The target is a nuclear transport factor 2 family protein from Nocardia. Its binding site is made mostly of beta strands, which offer a backbone edge for hydrogen bonding and a mix of hydrophobic and charged side chains.

Target sequence: MTIDDIVYVWICARLDADGGPVVDLFQSDPWEGDDGDGIVGRTIESWWESLSFDGITPAEPGALVDITAVDDLLRVCGYQRLNDWITRTGRSGQTVHSADGQIRIEDIR

The starting design is a 94-residue minibinder: NPSTFTFTFILFDGKNDNEFDTVTVTVDPETGELESSDGEYGEEVAEIVQKFLKEKNLLSNPEKLTKEDKKELAKEIAKELPDFDEIVIMLEIN

Modelled complex:
């Protein structure tokens, strides 16, 4: 019997949110497109966790958090991003950065 | 106490400034009736969902859709709405 030890997540980063940067992860079930075109969709099972920049000190007071800081946070928390960040604008003008990711079950904190 | 089921589709268009649209489709399992959110794609998505649930005999119990069924549904929507290149599906029981 083969045991699947990976959890897939959909990563949503909003770096310009009013209360500061927010990184939300949703447990997901992704699928690939035809002919190996990478992940082209997913279903969301539930909210999984939100990651905090607490304990991550900016290089200078008031420095903006950018997407490379999100990659560092993901790595420290055990997540591997699976594809490129895609930046999108919602109807209210908010900016969302999204990507698919994974974590091994043994690395869940 | 009738429950309803709400699908939320997030439809991403990578060609037009990386915009997205949200469509909700609510199913009343007692009547088999579907309602969609207002907007450009609501009726088209609702028609696809209704046909899909009818073919699966799941209009009365959409909560029994499998993960594989939901993937198939997303693929049907992508075929009918080719402007969108990425789809997220959430299903909620109300």
């Amino acid at each position: 019997m083969t045991i699947d030890d990976i959890v897939y997540v959909w990563i949503c980063a909003r770096l310009d949110a009013d209360g500061g940067p927010v990184v939300d992860l949703f447990q997901s079930d992704p699928w690939e497109g035809d002919d190996g075109d990478g992940i082209v969709g997913r279903t969301i099972e539930s909210w999984w966790e939100s990651l905090s920049f607490d304990g991550i000190t900016p290089a200078e007071p008031g420095a903006l958090v950018d997407i490379t800081a999100v990659d560092d946070l993901l790595r420290v928390c055990g997540y591997q991003r699976l594809n490129d960040w895609i930046t999108r604008t919602g109807r209210s003008g908010q900016t969302v950065h999204s990507a698919d990711g994974q974590i091994r079950i043994e690395d869940i904190r | 106490n009738p429950s309803t089921f709400t699908f939320t589709f997030i439809l991403f268009d990578g060609k037009n400034d990386n915009e997205f649209d949200t469509v909700t489709v609510t199913v009343d399992p007692e009547t088999g009736e579907l309602e969609s959110s207002d907007g450009e794609y609501g009726e088209e998505v609702a028609e696809i969902v209704q046909k899909f649930l009818k073919e699966k005999n799941l209009l009365s119990n959409p909560e029994k859709l499998t993960k594989e069924d939901k993937k198939e549904l997303a693929k049907e929507i992508a075929k009918e709405l080719p402007d969108f290149d990425e789809i997220v599906i959430m299903l909620e029981i109300n």

All the structures and outcomes described here are computed, and none has been measured in an experiment.

In the starting complex, binder strand 4 pairs with a target strand through backbone hydrogen bonds from I87 and I89 to target R42 and I44. Along that binder strand, E86 forms salt bridges with target R42 and R88, while V88 and M90 lie against target I44. On one flank, binder helix 2 covers target W31 and T43. On the other, binder F12, N18 and F20 gather around target R88.

The first mutant is K75→R + E86→L. Binder K75 only grazes target W31, while E86, besides its salt bridges, rests against target V40 and R42 and lies near the like-charged target D100. Predicted binding is much weaker than for the starting design, and no reliable bound arrangement emerges. Leucine cannot pair with an arginine's charge, which is a plausible cause, although the two replacements cannot be separated.

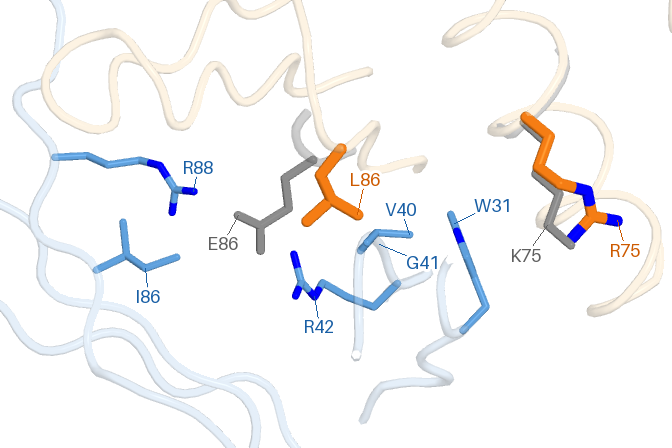
E86→L + K75→R is laid onto the earlier pose near target W31, R42 and R88, with old side chains gray, new ones orange and target residues blue. The close-ups each come from a single predicted structure, whose polar contacts are dashed; the text counts only contacts that most of the models share.

Next comes G14→R + V88→T. Binder G14 sits in a loop with no lasting target contact, and V88 touches target W10, R42 and I44. Predicted binding is stronger, and this mutant becomes the current lead. The pose shifts: T88 hydrogen bonds to target R42 while still touching it and I44, R14 reaches target I86, and binder I10 meets target R88. Threonine keeps valine's branched shape and adds a hydroxyl, which may suit a spot between an arginine and an isoleucine, but either replacement could supply the gain.

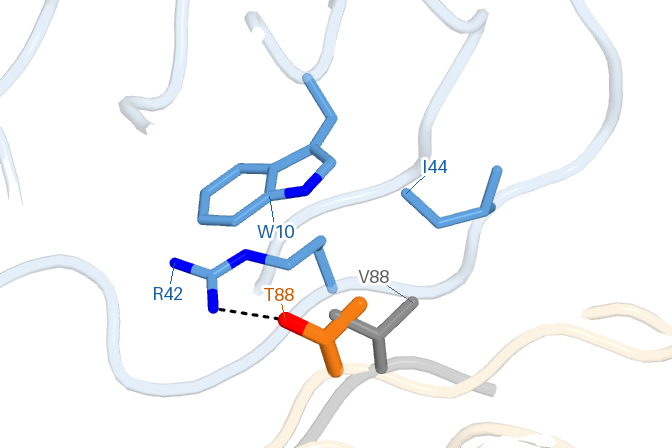
V88→T is shown with target W10, R42 and I44.

In K67→R + E86→F, the old lysine lies against target E45, and the glutamate touches target V40 and pairs with R42. The result is far weaker predicted binding than the current lead's. R67 makes a salt bridge with target D29, and F86 contacts target V40, R42 and I86, while binder R14 loses its contact with that isoleucine. The added packing apparently cannot make up for the charge pair with R42.

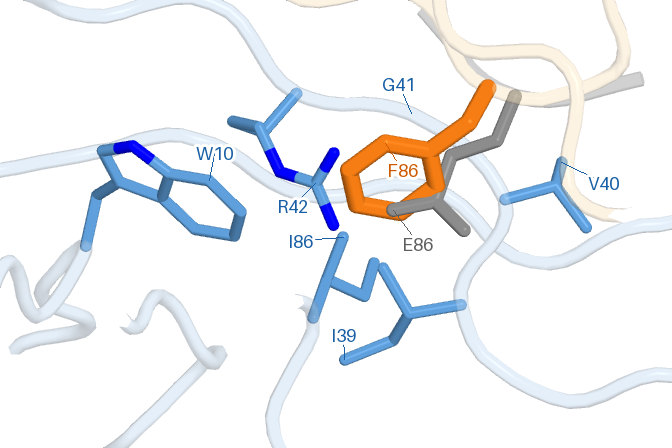
E86→F is shown among target V40, R42 and I86.

K15→Q + E86→S changes a loop lysine with no steady target partner, along with the same glutamate. Predicted binding weakens sharply. Q15 stays clear of the target and S86 hydrogen bonds to target R42; elsewhere, binder F12 gains target W10 and binder I89 loses target T43. The likely reading is that a short, neutral hydrogen bond partner is a poor substitute for a carboxylate.

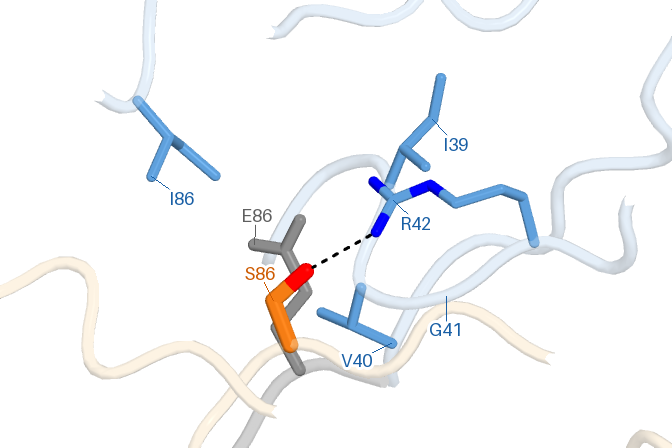
E86→S is shown beside target V40, G41 and R42.

K71→F + E86→I replaces a helix 2 lysine resting on target W31 and the glutamate paired with target R42. Here predicted binding is much weaker, with no dependable pose from which to read contacts. Loss of the salt bridge is again a reasonable suspect, though the bulky phenylalanine may contribute.

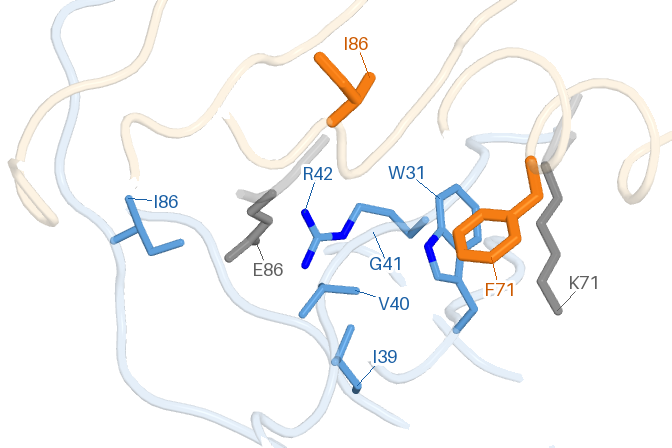
E86→I + K71→F is laid onto the earlier pose near target W31, V40 and R42.

I87→D + I89→V alters the strand pairing itself. Binder I87 makes backbone hydrogen bonds with target V40 and R42, and I89 makes them with target R42 and I44 while touching T43. Predicted binding is far weaker, and the binder cannot be placed with confidence. Backbone bonds depend on side chains that hold a strand in shape, and aspartate, charged and a poor strand former, may undermine that support.

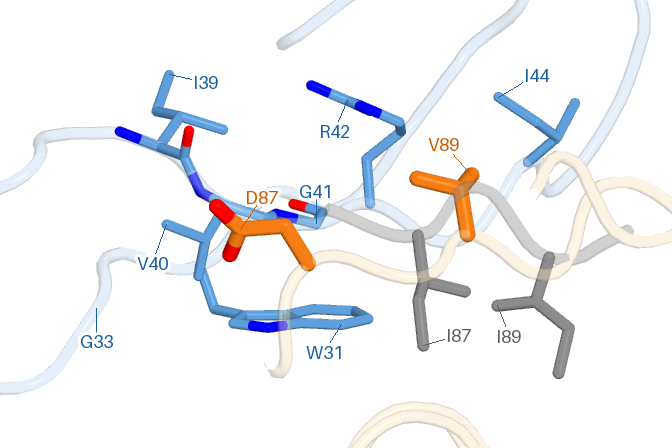
I87→D + I89→V is overlaid on the earlier pose beside target V40, R42 and I44.

In A74→M + I89→L, the alanine touches target W31 from helix 2, and the isoleucine is the strand residue that contacts target T43. This pair gives stronger predicted binding and is carried forward in the current lead. M74 spans target W31 and R42. L89 keeps both backbone bonds but gives up T43, and binder K67 leaves target E45. A long, flexible methionine plausibly fills space that alanine leaves open, though leucine may share the credit.

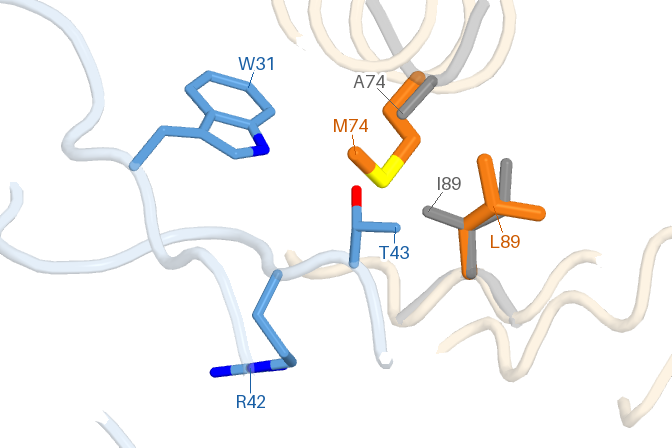
A74→M + I89→L is shown with target W31, R42 and T43.

E86→Y + I87→L changes two neighbors that both engage target V40 and R42, the first through its side chain and the second through its backbone. Predicted binding is much weaker than for the current lead. No trustworthy pose is available to explain this, but tyrosine removes the negative charge, and leucine may support the strand less well at this position.

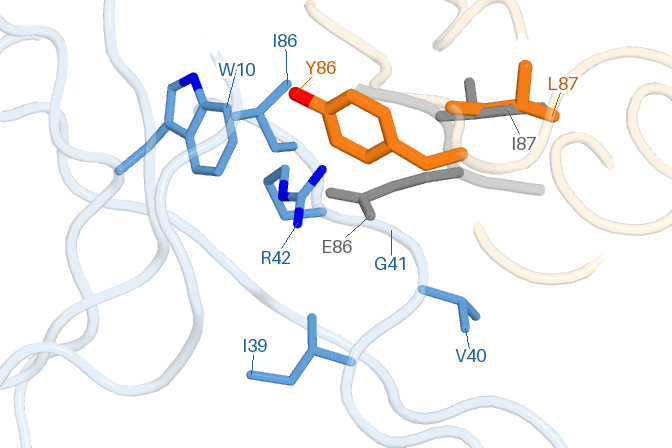
E86→Y + I87→L is laid onto the earlier pose near target V40, R42 and I86.

D17→P + T88→E replaces a loop aspartate with no regular target contact and the threonine that hydrogen bonds to target R42 and touches I44. The mutant has far weaker predicted binding and no convincing bound pose. Proline could distort the loop, or glutamate could fit poorly where a compact side chain sat; there are no contacts to decide between them.

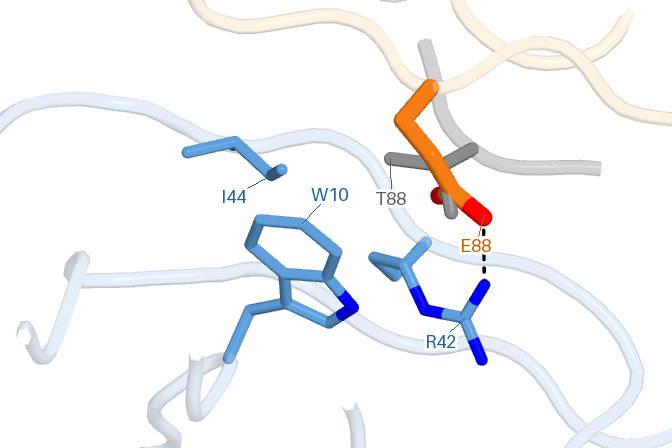
T88→E is shown near target W10, R42 and I44.

T22→D + T88→E combines the same change beside target R42 and I44 with one at a strand 2 threonine that has no steady contact. Again, predicted binding is much weaker. The pose shifts, D22 just brushes target R91, and E88 touches target W10 and forms a salt bridge with R42 but loses I44. Together, these two mutants suggest that a small branched side chain matters more at binder position 88 than an extra charge pair.

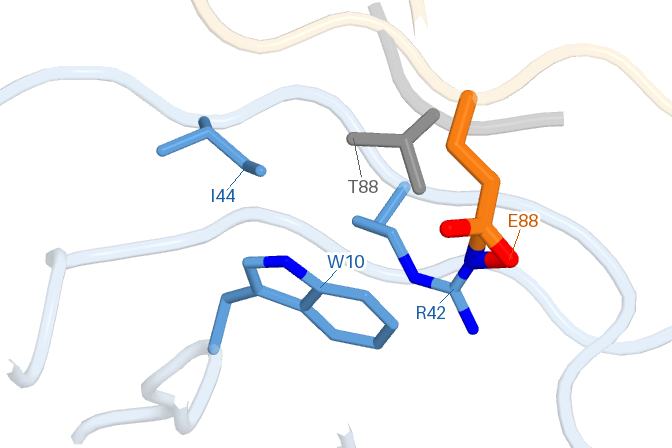
T88→E is drawn for this mutant with target W10, R42 and I44.

R14→E + E19→V turns to the other flank. In the current lead, R14 lies on target I86 and hydrogen bonds to the backbone of target D84, although it is close to the positive target R42. Binder E19 touches target R88. Predicted binding drops steeply. Neither new residue keeps a target contact, and binder E86 loses target V40. Any relief from charge repulsion seems to be outweighed by the lost contacts.

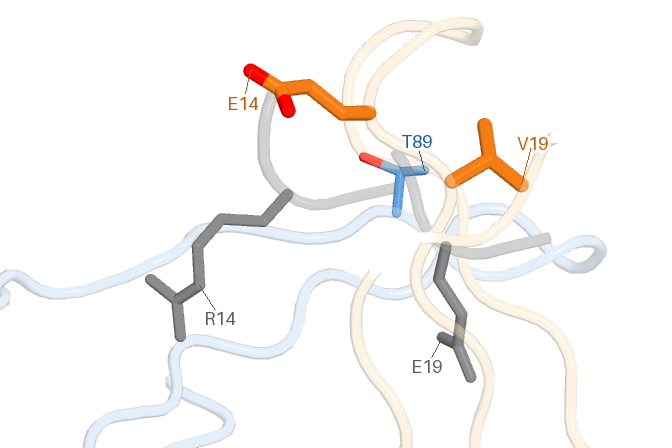
R14→E + E19→V is shown near target T89, with the old binder laid onto the new pose.

In F12→L + V49→L, the strand 1 phenylalanine currently rests on target I86, while the helix 1 valine has no steady target contact. Predicted binding comes out stronger, so both replacements join the current lead. L12 still touches target I86, and L49 remains out of contact. Binder N18 now touches target I86 and hydrogen bonds to the backbone of target T87, and binder D38 pairs with target R91. Binder R14 loses its bond to target D84, while R14 and E86 are no longer close to like charges on the target. The smaller leucine may let this flank settle differently, though an indirect effect of L49 is also possible.

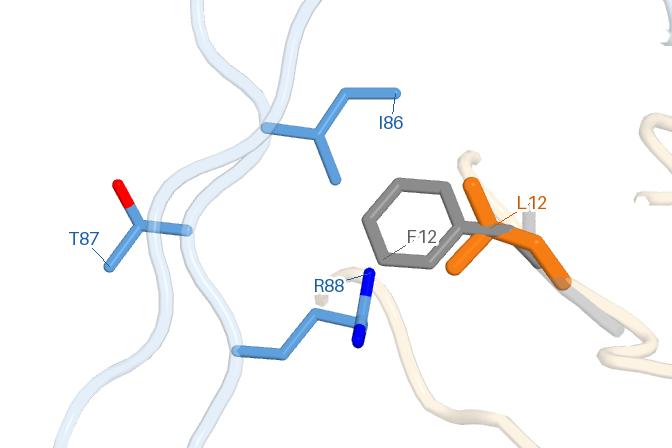
F12→L is shown with target I86, T87 and R88.

M74→Y + E86→R replaces the methionine across target W31 and R42 and the glutamate paired with that arginine. Predicted binding becomes far weaker. Y74 touches target W31 and V40, and R86 touches only V40, so both let go of R42. Helix 2 gains contacts with target P30, W31 and E32, but binder N18 loses its hold on target I86 and T87. Putting a positive charge where R42 had an acidic partner is probably part of the cost.

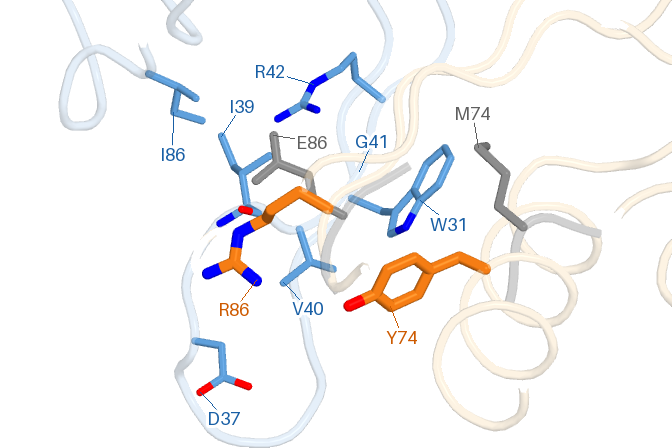
M74→Y + E86→R is shown among target W31, V40 and R42.

L12→E + D38→N changes the leucine on target I86 and the loop aspartate paired with target R91. Predicted binding is weaker. E12 trades its packing for a salt bridge with target R88, and N38 makes no lasting contact. Binder K70 gains a salt bridge with target E45, but N18 loses target I86 and T87, and F20 loses target T89. The new charge pairs seem not to repay the loss of close fit.

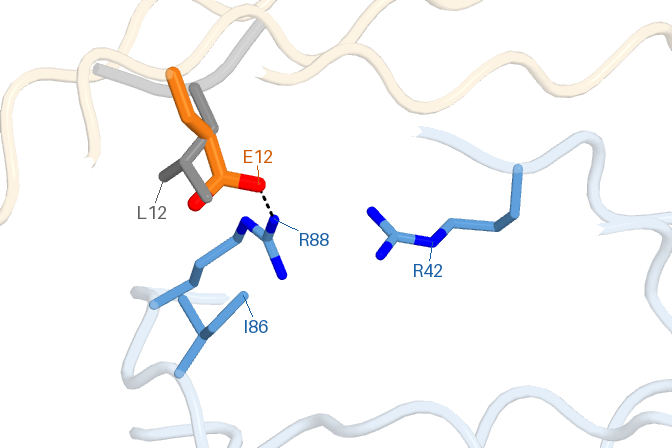
L12→E is shown beside target R42, I86 and R88.

In G39→D + M74→Y, the loop glycine only skims target R91, and the methionine contacts target W31 and R42. This combination gives much weaker predicted binding. D39 takes over the R91 salt bridge from binder D38, and Y74 again touches target W31 and V40 but not R42. Since both mutants with this tyrosine fare poorly, its rigid ring probably fits less well than methionine, though neither tests it alone.

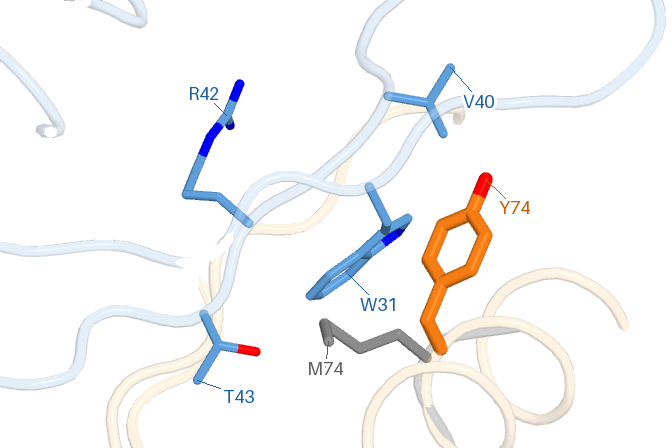
M74→Y is shown with target W31, V40, R42 and T43.

D38→N + K67→D replaces the aspartate paired with target R91 and a lysine that now lies against target D29. Predicted binding is essentially unchanged, and the current lead stays. N38 loses the salt bridge, and D67 sits near the like charges of target D29 and E45. The contacts would suggest a penalty, so they do not explain the result; perhaps water screens these charges. This tolerance also points to L12→E as the likelier problem in the earlier mutant containing D38→N.

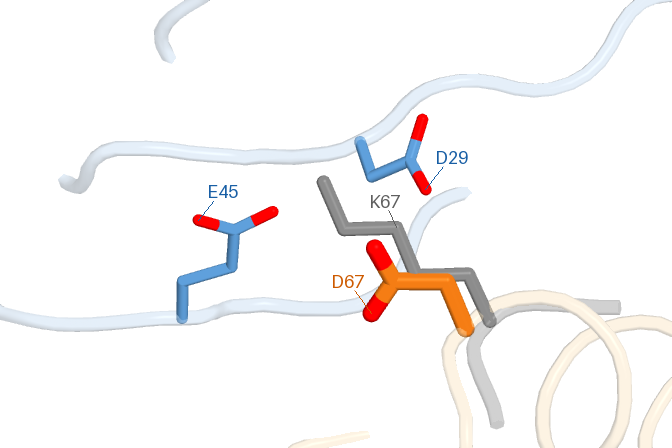
K67→D is shown with target D29 and E45.

F20→L + E86→Q changes the strand 2 phenylalanine lying on target R88 and T89, together with the glutamate at target V40 and R42. Predicted binding is weaker than for the current lead. L20 makes no steady contact, while Q86 keeps V40 and hydrogen bonds to target R42 and the backbone of target I39. Binder R14 and D17 gain bonds to the target backbone as N18 loses its contacts. Glutamine may partly mimic glutamate, and either the missing charge or the missing ring could account for the decline.

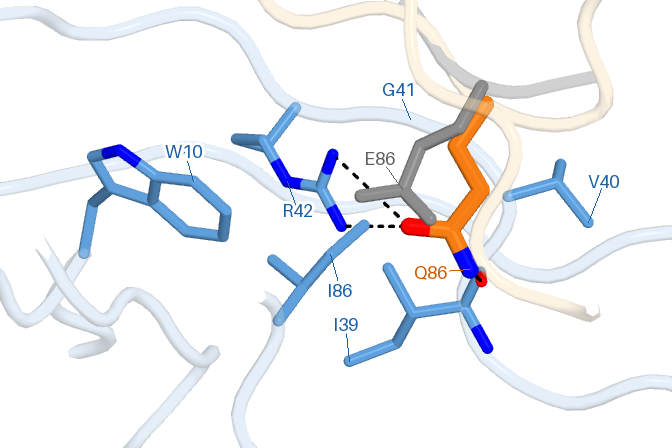
E86→Q is shown near target I39, V40 and R42.

The best design overall is therefore the lead carrying F12→L + G14→R + V49→L + A74→M + V88→T + I89→L. Its predicted binding is much stronger than the starting design's, and its interface is modelled with confidence.

Final sequence: NPSTFTFTFILLDRKNDNEFDTVTVTVDPETGELESSDGEYGEEVAEILQKFLKEKNLLSNPEKLTKEDKKELMKEIAKELPDFDEITLMLEIN

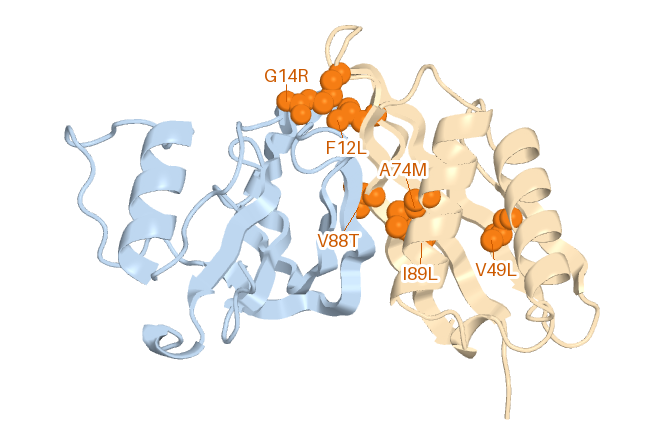
The whole final complex is shown with the target pale blue, the binder pale orange and the side chains that differ from the start as orange spheres.

The predictions favor a binder organized around target R42. Binder strand 4 pairs with the backbone of target V40, R42 and I44, using hydrophobic I87 and L89, with M90 resting on I44. Position 86 appears to need glutamate for its salt bridge to R42: every mutant replacing it has weaker predicted binding, although each also carries a second change. Compact threonine is favored at binder position 88, and flexible methionine at 74, where it spans target W31 and R42.

On the other flank, the predictions favor close packing, with binder L12, R14 and N18 around target I86 and aromatic F20 on target R88 and T89. The charges at binder positions 38 and 67 look negotiable. The changes to avoid, as far as paired replacements can show, are neutral or positive residues at binder position 86, acids at 12, 14, 87 or 88, and tyrosine at 74. A new salt bridge does not appear to be worth losing the established fit around target R42, I44 and I86.